# Editing an antibody Fv against Gem-associated protein 7

The target is Gem-associated protein 7 from butterflies (Papilionoidea), and the sequence used here may represent one domain of it.

Target sequence: MKSESNDDQLSSKQDARAKLRESFLKAVNSLHGESCSIFTYEQSKLTGTFSSWKPDGSEVLIHDMKTPANIVMTSALLRTPDILAIQFDNPVVLKI

Starting Fv: VH: EVQLVQSGAEVKKPGSSVKVSCKASGGTFSKYNISWVRQAPGQGLEWMGVIRLSLGSIDYAQKFQGRVTITADESTSTAYMELSSLRSEDTAVYYCARMLLKDRTLFIDYWGQGTLVTVSS VL: NFMLTQPHSVSESPGKTVTISCTRSSGGDGELVVQWYQQRPGSAPTTVIYRNSNRPSGVPDRFSGSIDSSSNSASLTISGLKTEDEADYYCQSFDVPNLAHVFGGGTKLTVL

The site comprises strand residues Phe39, Gln43, Ser44, Lys45, Leu84 and Ala85, loop residues Tyr41, Glu42, Pro68 and Ala69, and the helical Pro81. Target residues carry no prefix, whereas binder residues carry H: for the heavy chain or L: for the light chain, numbered sequentially along each.

Each variant is made from the best design so far, called the current lead, and compared with it. All structures and binding changes are computed predictions, not laboratory measurements.

## H:R104W

Within the binder, the H:R104W edit decreases predicted affinity for the target. H:Arg104, in CDR-H3, lies against Tyr41 and Pro81 and hydrogen-bonds to the Pro81 backbone. The variant cannot be placed reliably on the target, but a rigid indole plausibly lacks the reach and bonding geometry of arginine.

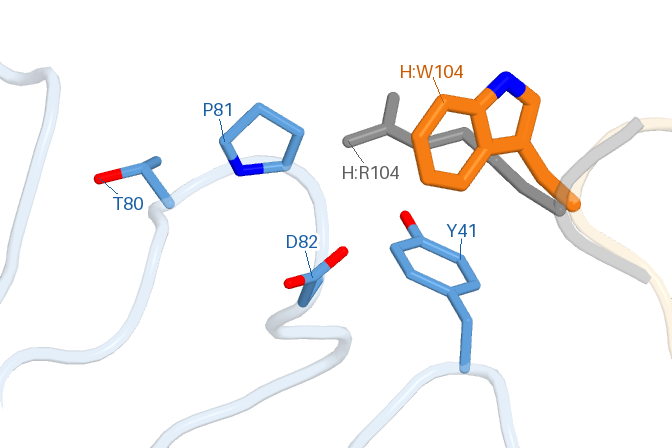
H:R104W beside Tyr41, Thr80, Pro81 and Asp82, with the old side chain gray, the new one orange and target residues blue. Only one of the repeated predictions is pictured each time, with dashes for its possible hydrogen bonds; only those that persist from model to model count as bonds in the text.

## L:F94G

Relative to the current lead, L:F94G is predicted to disfavor complex formation. The ring of L:Phe94, in CDR-L3, rests on Gln43. No dependable binding mode emerges with glycine, which probably leaves a gap and loosens the loop.

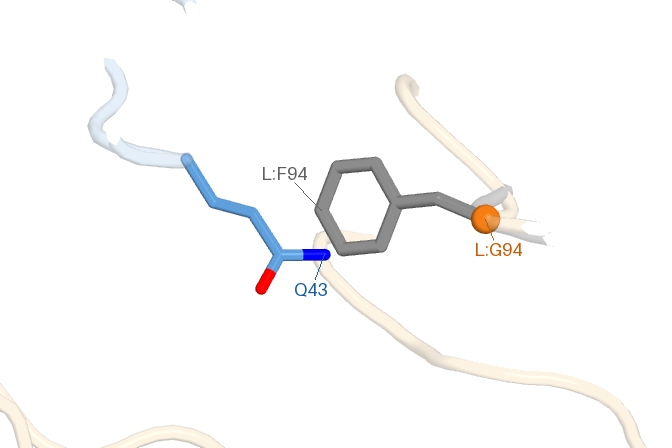
L:F94G beside Gln43.

## L:G30F

As a result of L:G30F, modelled affinity is gained. L:Gly30, in CDR-L1, has no persistent target contact, whereas phenylalanine reaches Ala85. Elsewhere, the H:Leu106 backbone gains a hydrogen bond to Gln43. Covering a small nonpolar side chain may help seat the Fv, and this variant becomes the current lead.

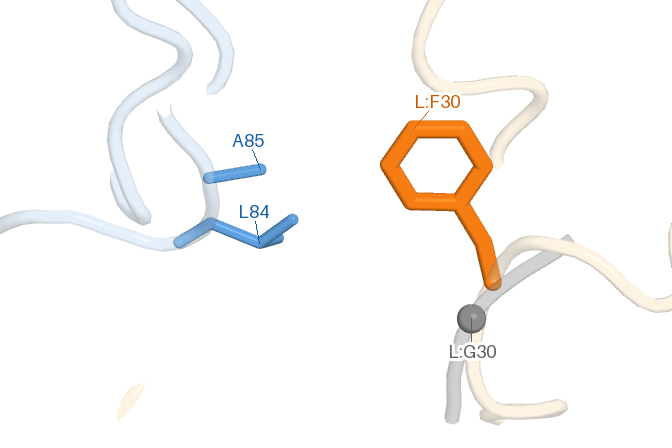
L:G30F beside Leu84 and Ala85.

## H:N33T

The H:N33T variant is expected to bind about as well as the current lead. H:Asn33, in CDR-H1, makes no lasting contact, and threonine only grazes Glu42, apparently too lightly to matter. The edit is not kept.

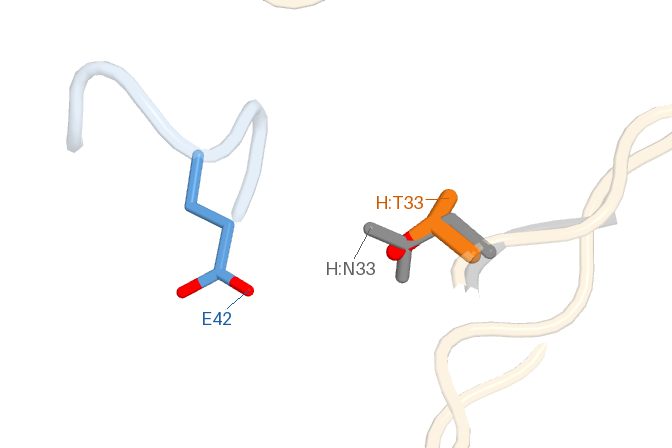
H:N33T beside Glu42.

## H:S57Y and L:L99F

With H:S57Y and L:L99F together, predicted affinity worsens greatly. In the lead, H:Ser57 of CDR-H2 meets Pro68, and L:Leu99 of CDR-L3 nestles against Phe39, Ser44 and Lys45. The variant has no trustworthy modelled placement. Either ring might crowd its site, but their effects cannot be separated.

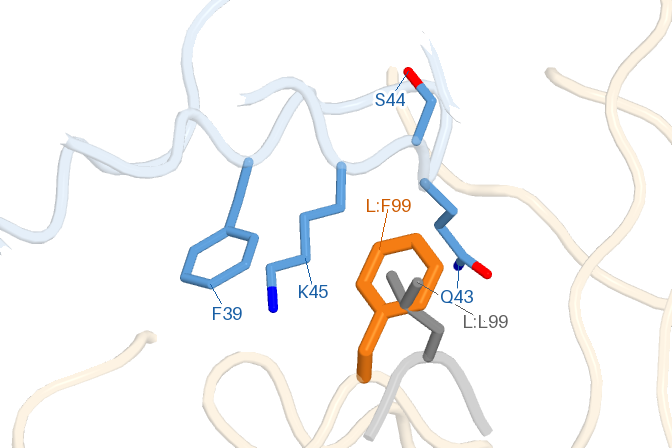
L:L99F beside Phe39, Gln43, Ser44 and Lys45.

## H:R104M

With H:R104M, the binder is expected to bind far less tightly. Methionine is flexible, but its side chain has no charge and cannot donate arginine's hydrogen bond to the Pro81 backbone. Those losses may explain the result, although the complex is too uncertain to show new contacts.

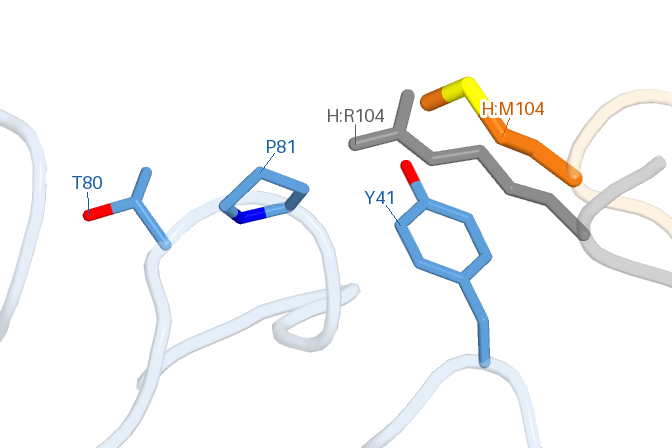
H:R104M beside Tyr41, Thr80 and Pro81.

## H:L55V

The H:L55V edit leaves predicted affinity essentially unaltered. H:Leu55, in CDR-H2, leans on Glu42, while the shorter valine merely brushes Glu42, Ser44 and Ala69. These light touches may offset the loss of a firmer one. The lead retains leucine.

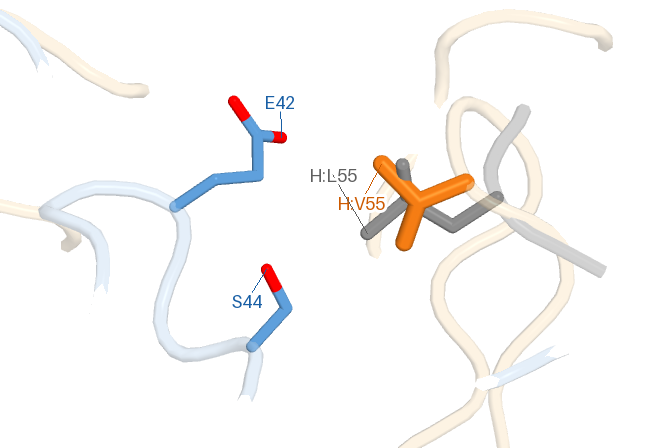
H:L55V beside Glu42 and Ser44.

## L:L99D

Relative to the current lead, L:L99D is predicted to strongly disfavor complex formation. Leucine's fit against Phe39, Ser44 and Lys45 gives way to a complex with no reliable arrangement. Burying a carboxylate beside Phe39 probably costs more than any attraction to Lys45 repays.

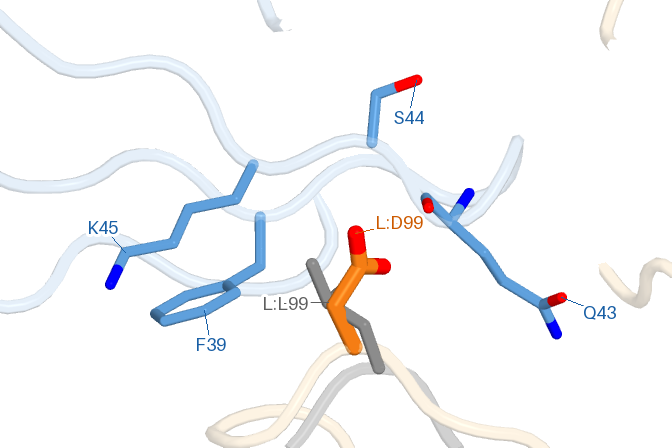
L:L99D beside Phe39, Gln43, Ser44 and Lys45.

## H:R52K

As a result of H:R52K, the binder gains computed affinity. H:Arg52, in CDR-H2, hydrogen-bonds to the backbone of Gln43, while lysine bonds to the backbones of both Glu42 and Gln43. Its compact ammonium group may fit between neighboring carbonyls better than a flat guanidinium. The edit joins L:G30F in the current lead.

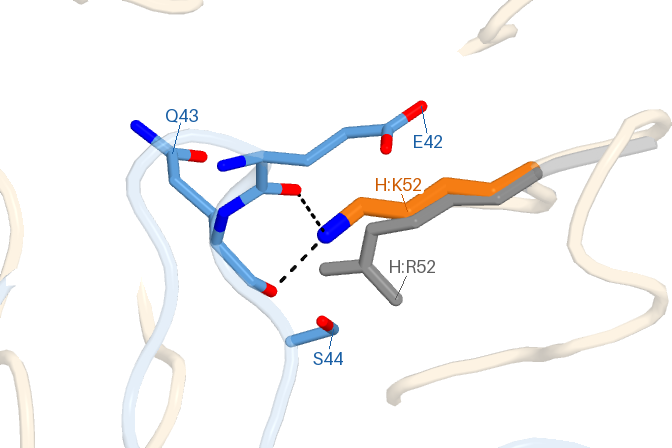
H:R52K beside Glu42, Gln43 and Ser44.

## H:K52R and H:F107Y

The variant carrying H:K52R and H:F107Y is expected to bind less tightly than the current lead. Restoring arginine keeps the backbone bond to Gln43 but forfeits the one to Glu42. Neither H:Phe107 nor H:Tyr107, in CDR-H3, steadily contacts the target. Given the preceding variant, the reversal is the likelier cause, though an indirect effect of tyrosine remains possible.

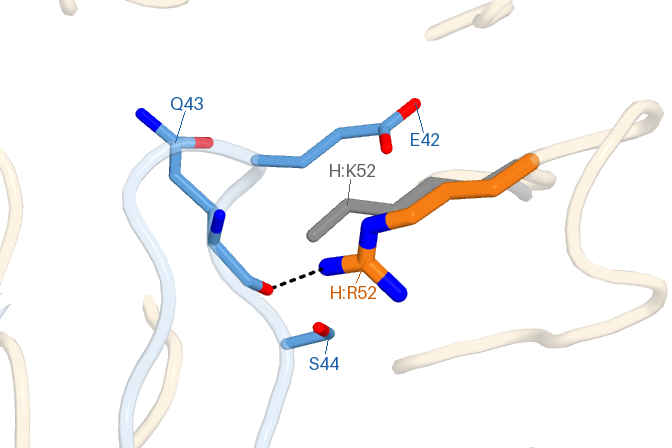
H:K52R beside Glu42, Gln43 and Ser44.

## H:T28I and L:H101N

With H:T28I and L:H101N together, predicted affinity improves. Neither H:Thr28 nor H:Ile28, in CDR-H1, holds a target contact. In CDR-L3, L:His101 hydrogen-bonds to Gln43, which asparagine scarcely reaches. The contacts therefore do not explain the gain, and neither edit can be credited alone. Both enter the current lead.

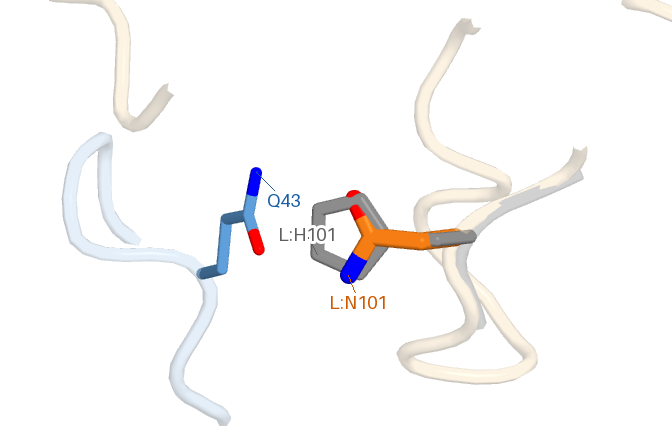
L:H101N beside Gln43.

## H:R104I

With H:R104I, the binder is expected to bind less tightly. Isoleucine still rests against Tyr41 but loses both the packing and the backbone hydrogen bond at Pro81. Nonpolar contact with Tyr41 alone appears insufficient to replace arginine.

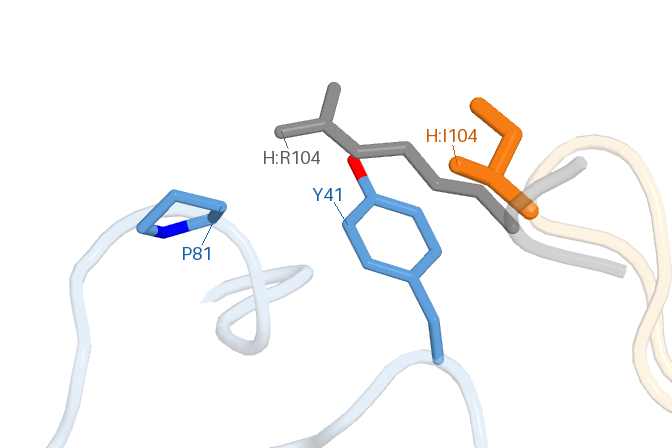
H:R104I beside Tyr41 and Pro81.

## H:S54R

The H:S54R edit does not appreciably alter modelled affinity. H:Ser54, in CDR-H2, only skims Glu42, whereas arginine forms a salt bridge with it. The cost of desolvating the charges and ordering a long side chain may cancel the attraction. Serine stays.

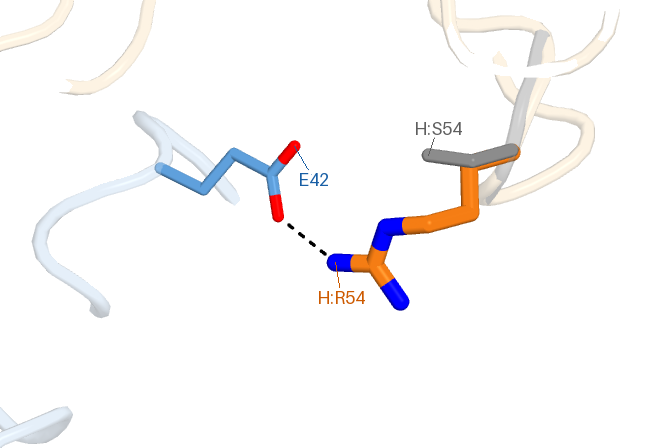
H:S54R beside Glu42.

## L:L99S

Relative to the current lead, L:L99S is predicted to disfavor complex formation. Serine gives up leucine's contacts with Phe39 and Ser44 and keeps only a faint one with Lys45. L:Phe30 gains contact with Phe39, but this apparently cannot make up for the missing leucine.

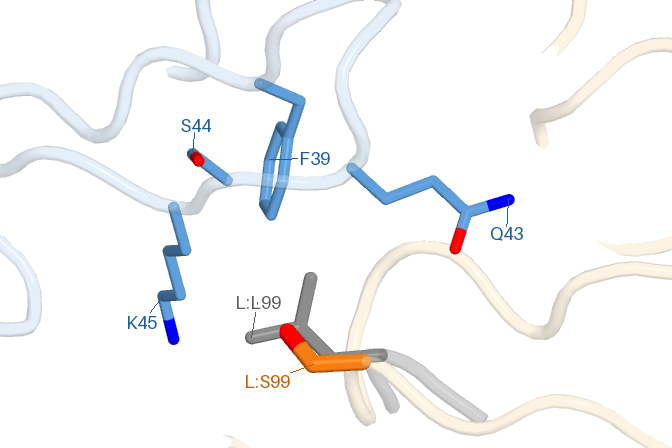
L:L99S beside Phe39, Gln43, Ser44 and Lys45.

## L:D29L and L:L99H

The variant carrying L:D29L and L:L99H is expected to bind less tightly than the current lead. Position L:29, in CDR-L1, has no stable contact before or after. L:His99 keeps the Ser44 contact and hydrogen-bonds to the Gln43 backbone, but leaves Phe39 and Lys45. The lost packing may outweigh the new bond, although the paired edits prevent firm attribution.

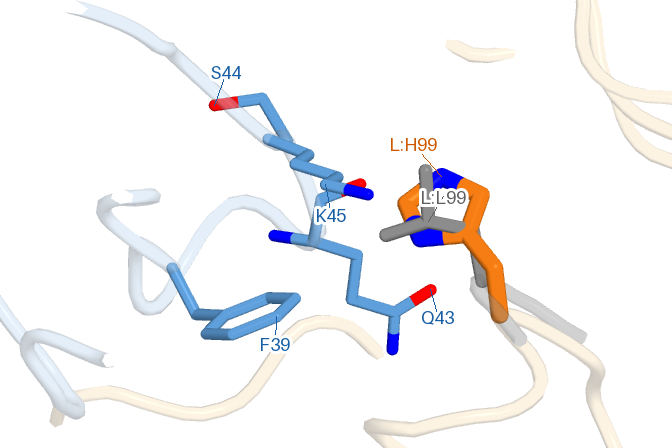
L:L99H beside Phe39, Gln43, Ser44 and Lys45.

## L:L99W

After L:L99W, predicted affinity worsens sharply. Tryptophan retains leucine's partners, Phe39, Ser44 and Lys45, and adds Gln43, yet the H:Leu106 backbone loses its hydrogen bond to Gln43. The bulky indole may disturb the neighboring heavy-chain fit, so a broader contact need not be a better one.

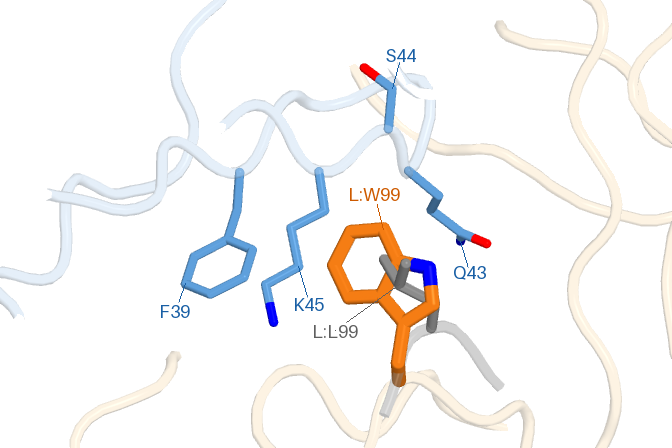
L:L99W beside Phe39, Gln43, Ser44 and Lys45.

## The final design and what the target favors

The best design carries L:G30F, H:R52K, H:T28I and L:H101N. It is predicted to bind far better than the starting Fv, with moderate confidence in the modelled interface.

Final Fv: VH: EVQLVQSGAEVKKPGSSVKVSCKASGGIFSKYNISWVRQAPGQGLEWMGVIKLSLGSIDYAQKFQGRVTITADESTSTAYMELSSLRSEDTAVYYCARMLLKDRTLFIDYWGQGTLVTVSS VL: NFMLTQPHSVSESPGKTVTISCTRSSGGDFELVVQWYQQRPGSAPTTVIYRNSNRPSGVPDRFSGSIDSSSNSASLTISGLKTEDEADYYCQSFDVPNLANVFGGGTKLTVL

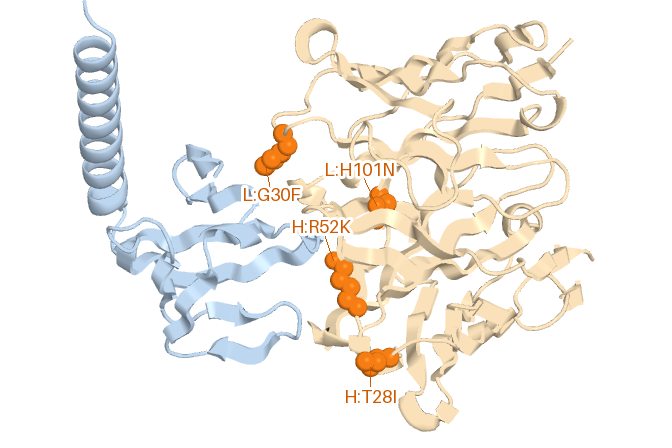
The final complex, with the target pale blue, the binder pale orange and side chains that differ from the start as orange spheres.

The predictions favor a binder that surrounds Glu42 and Gln43. Lysine is preferred to arginine at H:52, where it bonds to both backbones. H:Leu55 and H:Leu101 lie against Glu42, while H:Leu106 and the aromatic L:Phe94 flank Gln43, with H:Leu106 adding a backbone hydrogen bond. H:Ser57 meets Pro68.

Beyond this center, the favored residue at H:104 is arginine, which spans Tyr41 and Pro81 and bonds to the Pro81 backbone. Phe39 is covered by the aliphatic L:Val96 and L:Leu99, and leucine outperforms every variant that replaces it at L:99. Phenylalanine is favored over glycine at L:30, although its Ala85 contact is not among the steady contacts of the final model. H:Ile28 and L:Asn101 are supported only as a pair.

The predictions argue against hydrophobic replacements for H:Arg104, removal of the L:Phe94 side chain, and acidic, small polar or bulky aromatic residues at L:99. An added salt bridge or glancing contact at Glu42 brings no evident benefit.